Side-chain changes in a minibinder against a plant HMA domain

A phenylalanine on the face of a beta sheet sits at the centre of this site, surrounded by other nonpolar side chains and a rim of polar and charged ones. The target is an HMA domain-containing protein from a flowering plant (Mesangiospermae), and the binder is a helical minibinder of 66 residues. All structures and effects on binding described here come from computer modelling rather than measurement.

Target sequence: MSEKYCCMVMRINVDCNSCCRKLRRIILRMKAIENHMIEKQQRRVFVFGRFEPGDVAIKIKKKMNRRVEILEVQEMEGEAQNEGE

Starting binder: NSPFSARETVAAMGAFAEIVFLKNMPGMSRRAAEREARRRVREFARGLRRQLREVARELSEAADNN

Folding the sequences together gives this model.
């Protein structure tokens, strides 16, 4: 179980609306992902939450049945408890 | 309750996206890259809000199919 919040961006070939809808549905079912952003034109998806990056990428690869490449990851050390919003 | 509000989450994702965008701006001065990255971050935030509305619409449509 990850104690750290992560931002991650992945490349995945989602160049049609039905592919994007399928990806979004898959992401929304992953409780560890709190928010996401799909950039169809750039074939990228951003995810934010408390997760292991590799596990998320593998799960998406399996459910989408296509290659997924992790482009960047940044781990956050519970920054919210230091941000009195 | 999440330690991050929706607004805080969008801000965190925006800050991360800015870093990613800056890495893809070779040959630009620092100031020019920062301006372009901020512009892209604003577009990113609008897209995120649009996606949230799309999810809400899809949930409403699923209820209608019942």
């Amino acid at each position: 179980m990850s104690e750290k919040y992560c931002c991650m961006v992945m490349r995945i070939n989602v160049d049609c609306n039905s592919c994007c809808r399928k990806l979004r549905r898959i992401i929304l079912r992953m409780k560890a992902i709190e928010n996401h952003m799909i950039e169809k034109q750039q074939r990228r998806v951003f995810v934010f939450g408390r997760f292991e990056p590799g596990d998320v990428a593998i799960k998406i690869k399996k459910k989408m049945n296509r290659r997924v490449e992790i482009l960047e990851v940044q781990e956050m050390e519970g920054e919210a408890q230091n941000e009195g919003e | 309750n999440s330690p991050f509000s929706a607004r805080e989450t969008v801000a965190a994702m925006g800050a991360f996206a800015e870093i990613v965008f800056l890495k893809n701006m070779p040959g630009m001065s620092r100031r020019a890259a920062e301006r372009e990255a901020r512009r892209r971050v604003r577009e990113f935030a609008r897209g995120l809000r649009r996606q949230l509305r799309e999810v809400a619409r899809e949930l409403s449509e699923a209820a209608d199919n019942n």

That central residue is target Phe46. In the starting design it meets Met13, Phe16 and Ala17 from the binder's first helix and Phe44 from the second. The binder's N-terminal loop lies against target Tyr5 and Phe48, while its second helix covers target Met37. Each trial alters the current lead, the best design up to that point, and is compared with it.

Trial 1 makes the change Thr9Gln in the first helix, and computed binding goes up. Threonine rests against target Asn35 and Phe48. Glutamine keeps the Phe48 contact and forms hydrogen bonds with target Glu34 and Asn35, probably because its longer side chain carries an amide within reach of them. Gln9 is carried forward.

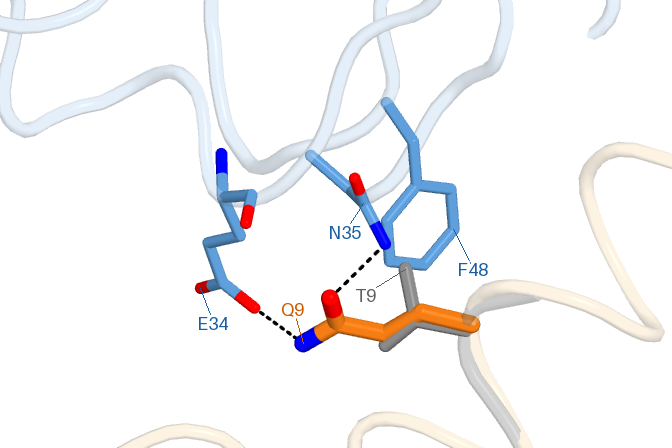
Thr9Gln beside target Glu34, Asn35 and Phe48, with the old side chain in gray, the new one in orange and target residues in blue. Dashes in these pictures mark polar contacts in a single prediction; only those that persist from model to model count as bonds in the text.

Trial 2 combines Ala12Ile in the first helix with Gly47Glu in the second, and the pair is predicted to boost binding. Ala12 only grazes the target, whereas isoleucine settles against target Phe48 and Met76. Glu47 lies on target Met37, which glycine hardly reaches. Binder Phe4 also gains a contact with target Met76. Fuller coverage of nonpolar surface is a plausible cause, but neither change can be credited alone. Both enter the current lead.

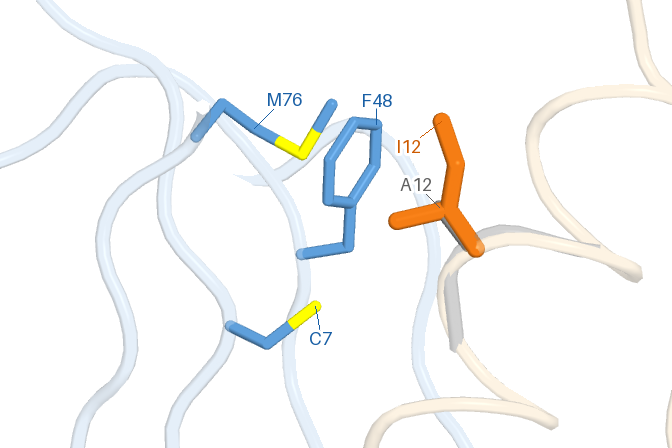
Ala12Ile with target Cys7, Phe48 and Met76.

In trial 3, Met13His gives a much poorer predicted binder. Methionine extends from the first helix to target Asn35, His36, Phe46 and Phe48; with histidine, the binder has no reliable placement. A rigid, polar ring seems a poor substitute for a flexible, nonpolar chain beside these aromatic residues. Met13 stays.

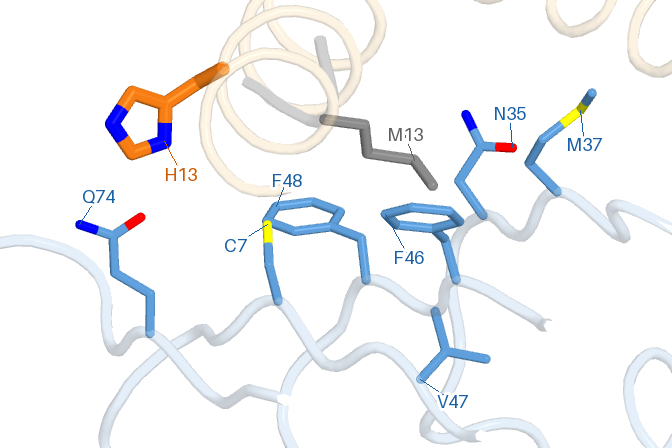
Met13His laid onto the earlier design's pose, near target Asn35, Met37, Phe46 and Phe48.

Trial 4 tests Ile12Thr, and the modelled interaction gets far weaker. Isoleucine covers target Phe48 and Met76, but the variant yields no dependable complex. Threonine is similarly branched yet shorter and polar, which suggests that this patch favors nonpolar bulk. The current lead keeps Ile12.

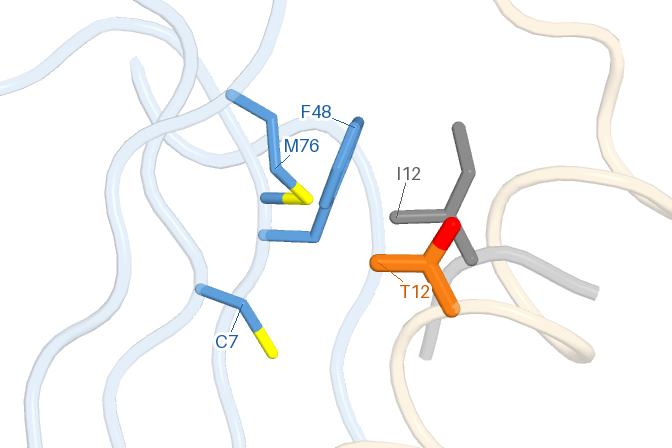
Ile12Thr next to target Cys7, Phe48 and Met76.

With Gln9Pro in trial 5, the design ranks far lower and is set aside. In the current lead, Gln9 hydrogen-bonds to target Asn35 and touches Phe48, while the variant's position on the target is uncertain. Proline has no side-chain amide and cannot donate a backbone hydrogen bond, so it may both remove the polar contact and distort the first helix.

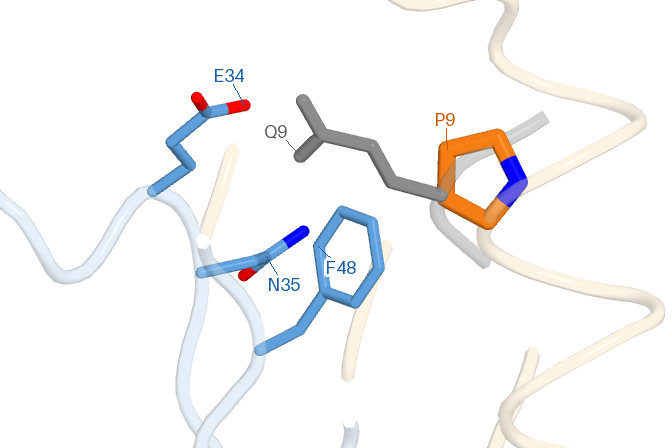
Gln9Pro placed on the earlier design's pose, with target Glu34, Asn35 and Phe48.

Trial 6 introduces Leu48Lys in the second helix, and computed binding goes down sharply. Leucine sits against target Met37, whereas lysine loses that contact and only brushes target Asn35. Nearby, binder Gln51 loses its hydrogen bonds and packing with target His36. A charged group probably fits badly against methionine and unsettles this stretch of the interface. Leu48 is retained.

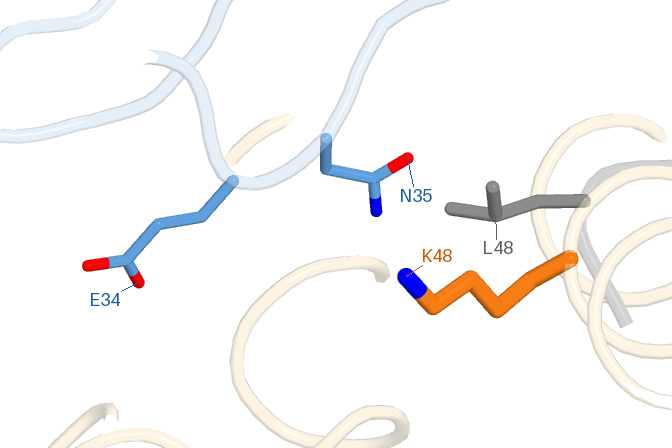
Leu48Lys near target Glu34 and Asn35, with the old binder laid onto the new pose.

Ala17Trp, in trial 7, is predicted to diminish binding greatly. The alanine methyl group lies directly on target Phe46, and no convincing arrangement emerges with tryptophan. The likely reason is that the first helix passes too close to the sheet to admit an indole ring. Ala17 remains.

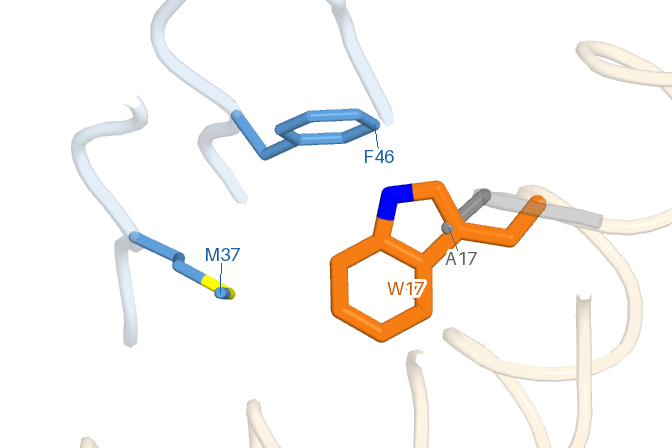
Ala17Trp with target Met37 and Phe46.

Trial 8 makes the change Asn24Glu in the first helix, giving a better predicted binder. Asparagine scarcely reaches target Arg44, but the longer, negatively charged glutamate forms a salt bridge with it, which probably explains the gain. Other contacts shift too: binder Gln51 moves its backbone hydrogen bond from target His36 to Ile38 and now touches target Met37, while binder Val20 leaves target Val9. Glu24 joins the current lead.

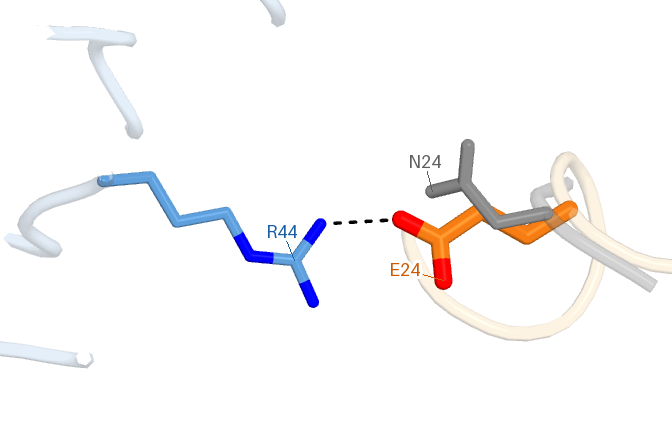
Asn24Glu beside target Arg44.

In trial 9, Phe44Arg makes the modelled interaction much weaker. Binder Phe44 reaches from the second helix to target Met37 and Phe46, and the arginine variant cannot be placed with confidence. Burying a charge in this nonpolar patch is presumably costly, and the change is dropped.

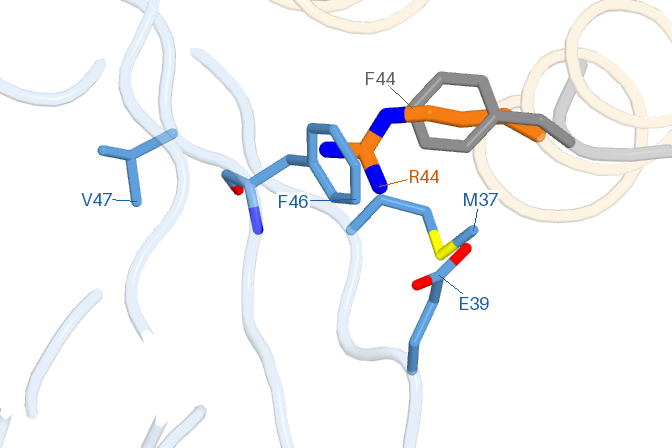
Phe44Arg overlaid on the earlier design's pose, with target Met37, Glu39, Phe46 and Val47.

Trial 10 tests Phe4Tyr in the N-terminal loop, and computed binding is essentially unchanged. Tyrosine preserves the contacts with target Tyr5 and Phe48, though not the one with Met76. The shared aromatic ring appears to do most of the work, with no net benefit from the hydroxyl. The current lead keeps Phe4.

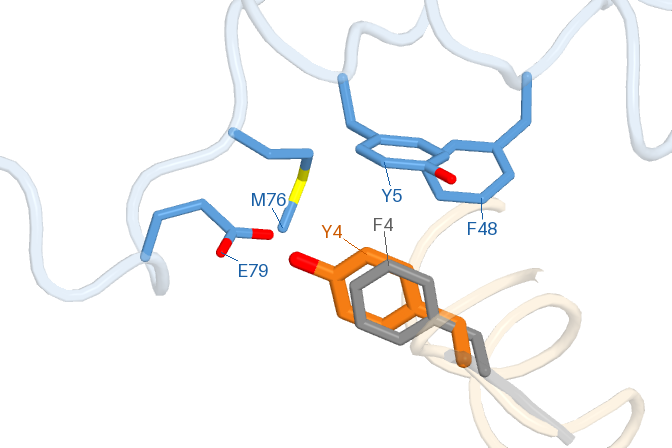
Phe4Tyr among target Tyr5, Phe48, Met76 and Glu79.

Trial 11 places Phe21Trp in the first helix, and the variant ranks far lower. Phenylalanine makes only glancing contact with target Glu39, Arg44 and Phe46, and tryptophan skims just Glu39 and Arg44. So small a difference in contacts does not explain so large a drop. Phe21 stays.

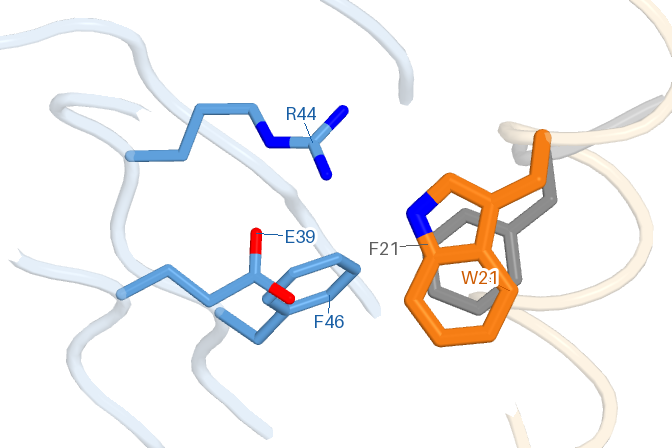
Phe21Trp near target Glu39, Arg44 and Phe46.

At the same position, Phe21Ile in trial 12 is predicted to diminish binding, though less severely. Isoleucine makes no lasting contact with the target. Since both a larger and a smaller side chain do worse, the retained phenylalanine may suit the available space or support the binder's own fold.

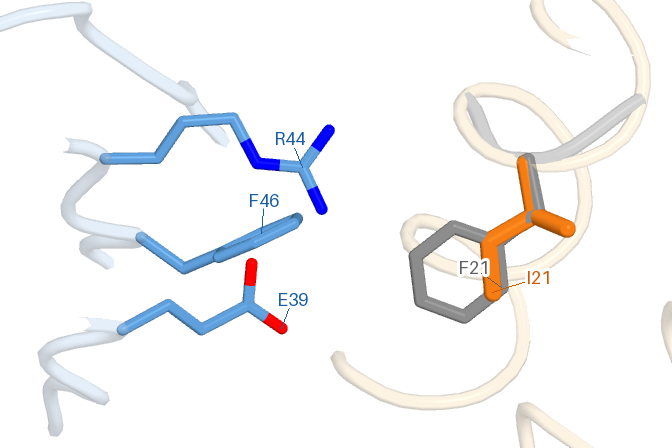
Phe21Ile near target Glu39, Arg44 and Phe46.

Trial 13 introduces Gln51Trp in the second helix, and computed binding falls steeply. Glutamine hydrogen-bonds to target Arg24 and the backbone of Ile38 while touching Met37. Tryptophan instead leans on target Arg24 and His36, and binder Val55 loses its own contact with Arg24. The added bulk apparently cannot make up for the lost hydrogen bonds, and Gln51 is kept.

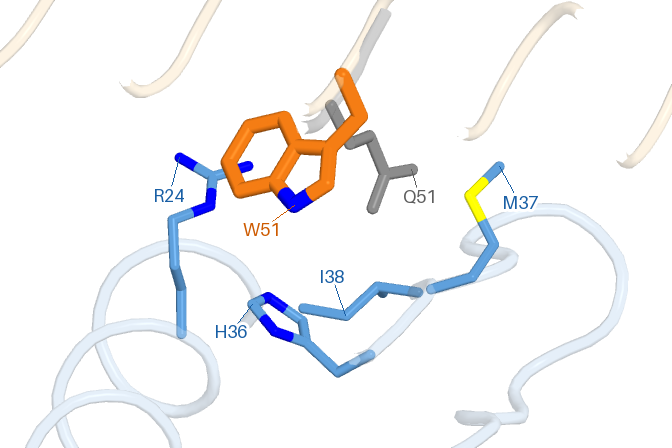
Gln51Trp with target Arg24, His36, Met37 and Ile38.

Trial 14 pairs Leu48Tyr with Leu52Val, both in the second helix, and the result is a poorer predicted binder. Tyrosine keeps the contact with target Met37 and adds packing and a hydrogen bond with Asn35, while valine loses the faint touch that Leu52 makes with Asn35. Farther away, binder Phe4 leaves target Met76 and binder Gln9 loses its hydrogen bond to target Glu34. These losses may outweigh the gain, but the two changes cannot be separated. Neither is kept.

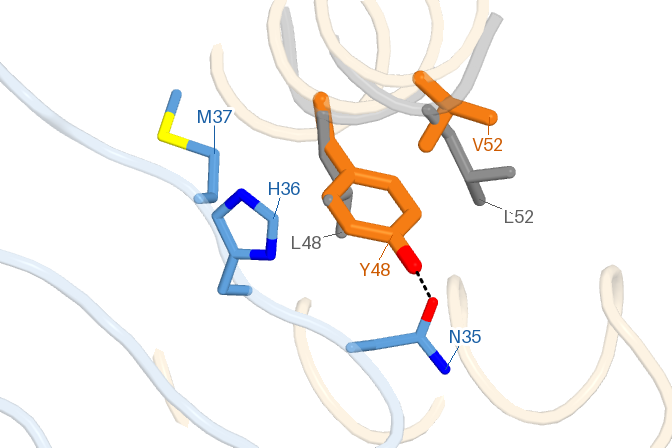
Leu48Tyr and Leu52Val beside target Asn35, His36 and Met37.

With Phe44Ile in trial 15, the modelled interaction gets far weaker. Isoleucine still meets target Met37 but no longer reaches Phe46. The binder also loses its hydrogen bonds from Gln9 to target Glu34 and from Gln51 to the target Ile38 backbone. Together with the arginine result, this suggests that the position needs the reach and flat shape of a ring as well as nonpolar character. Phe44 remains.

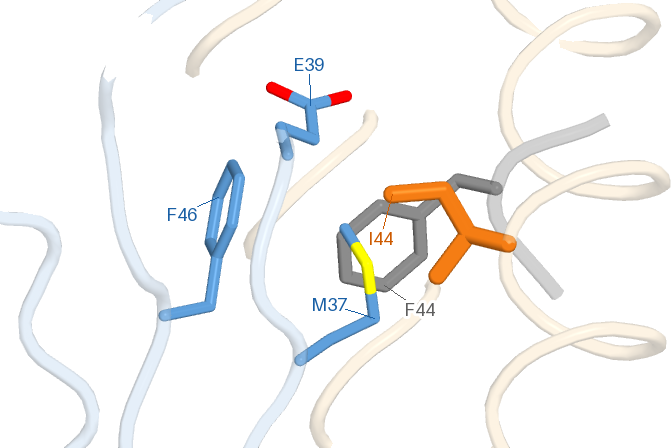
Phe44Ile with target Met37, Glu39 and Phe46.

Trial 16 combines Phe16Met and Phe44Trp, and the design ranks lower. Binder Phe16 spreads across target Cys7, Met8, Val9, Phe46, Glu72, Val73 and Gln74, and methionine keeps all of these except Met8. Trp44 holds target Met37 and Phe46 and adds Glu39. However, binder Val20 comes off target Phe46, and binder Gln51 off target Met37. The fit may be less snug, although the loss cannot be assigned to either change. Both are discarded.

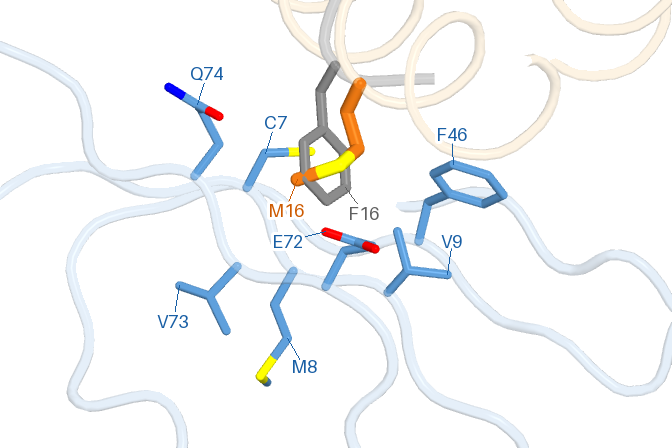
Phe16Met among target Cys7, Met8, Val9, Phe46, Glu72, Val73 and Gln74.

In trial 17, Phe16Glu is predicted to diminish binding severely. In place of the ring's broad contact with the sheet, the variant shows no trustworthy bound structure. A carboxylate here would face largely nonpolar surface and the like charge of target Glu72, both probably unfavorable. Phe16 is retained.

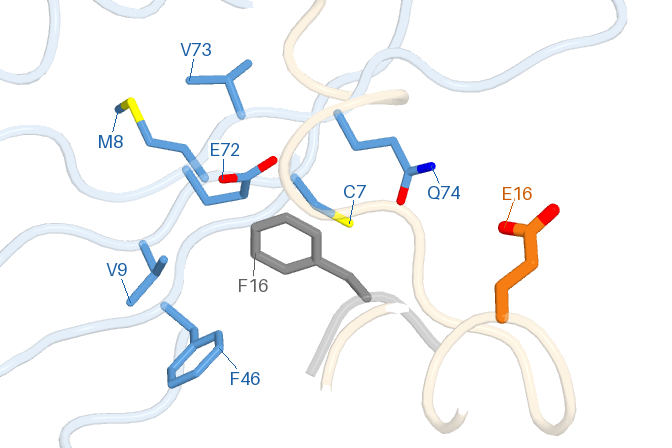
Phe16Glu laid onto the earlier design's pose, with target residues including Cys7, Val9, Phe46 and Glu72.

Trial 18 makes the change Glu24Tyr, and computed binding goes down by a wide margin. The salt bridge to target Arg44 gives way to a marginal contact, and binder Gln51 shifts from target Met37 and the Ile38 backbone to the His36 backbone. Neutral asparagine and tyrosine both fare worse than glutamate, which points to negative charge as the useful property. Glu24 stays.

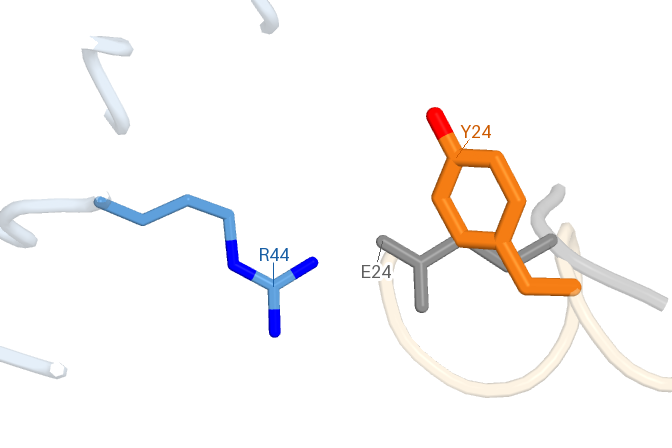
Glu24Tyr beside target Arg44.

The best design overall is the one from trial 8, carrying Thr9Gln, Ala12Ile, Asn24Glu and Gly47Glu. It ranks far higher than the starting design, and its interface is predicted with confidence.

Final binder: NSPFSAREQVAIMGAFAEIVFLKEMPGMSRRAAEREARRRVREFARELRRQLREVARELSEAADNN

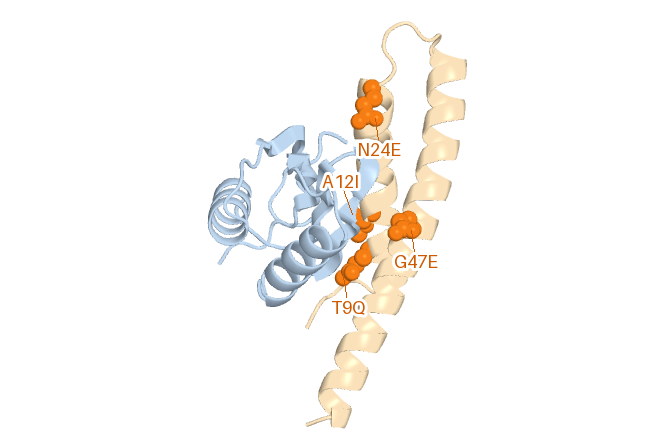
The whole final complex, with the target in pale blue, the binder in pale orange and side chains that differ from the start as orange spheres.

Against this target, the predictions favor a closely fitted nonpolar core over target Phe46, Phe48 and Met37. On the binder, that means phenylalanine rings at positions 16 and 44, a flexible methionine at 13, a small alanine at 17, and aliphatic side chains such as Ile12 and Leu48. Either phenylalanine or tyrosine serves at position 4, and phenylalanine is preferred at 21 despite its slight contact. At the rim, the predictions favor matched polar partners: binder Gln9 for target Glu34 and Asn35, binder Glu24 for target Arg44, and binder Gln51 for target Arg24 and the Ile38 backbone. They disfavor charged or polar groups in the core, proline at position 9 in the first helix, tryptophan at 17, 21 or 51, and the exchange of a hydrogen bond or salt bridge for bulk alone.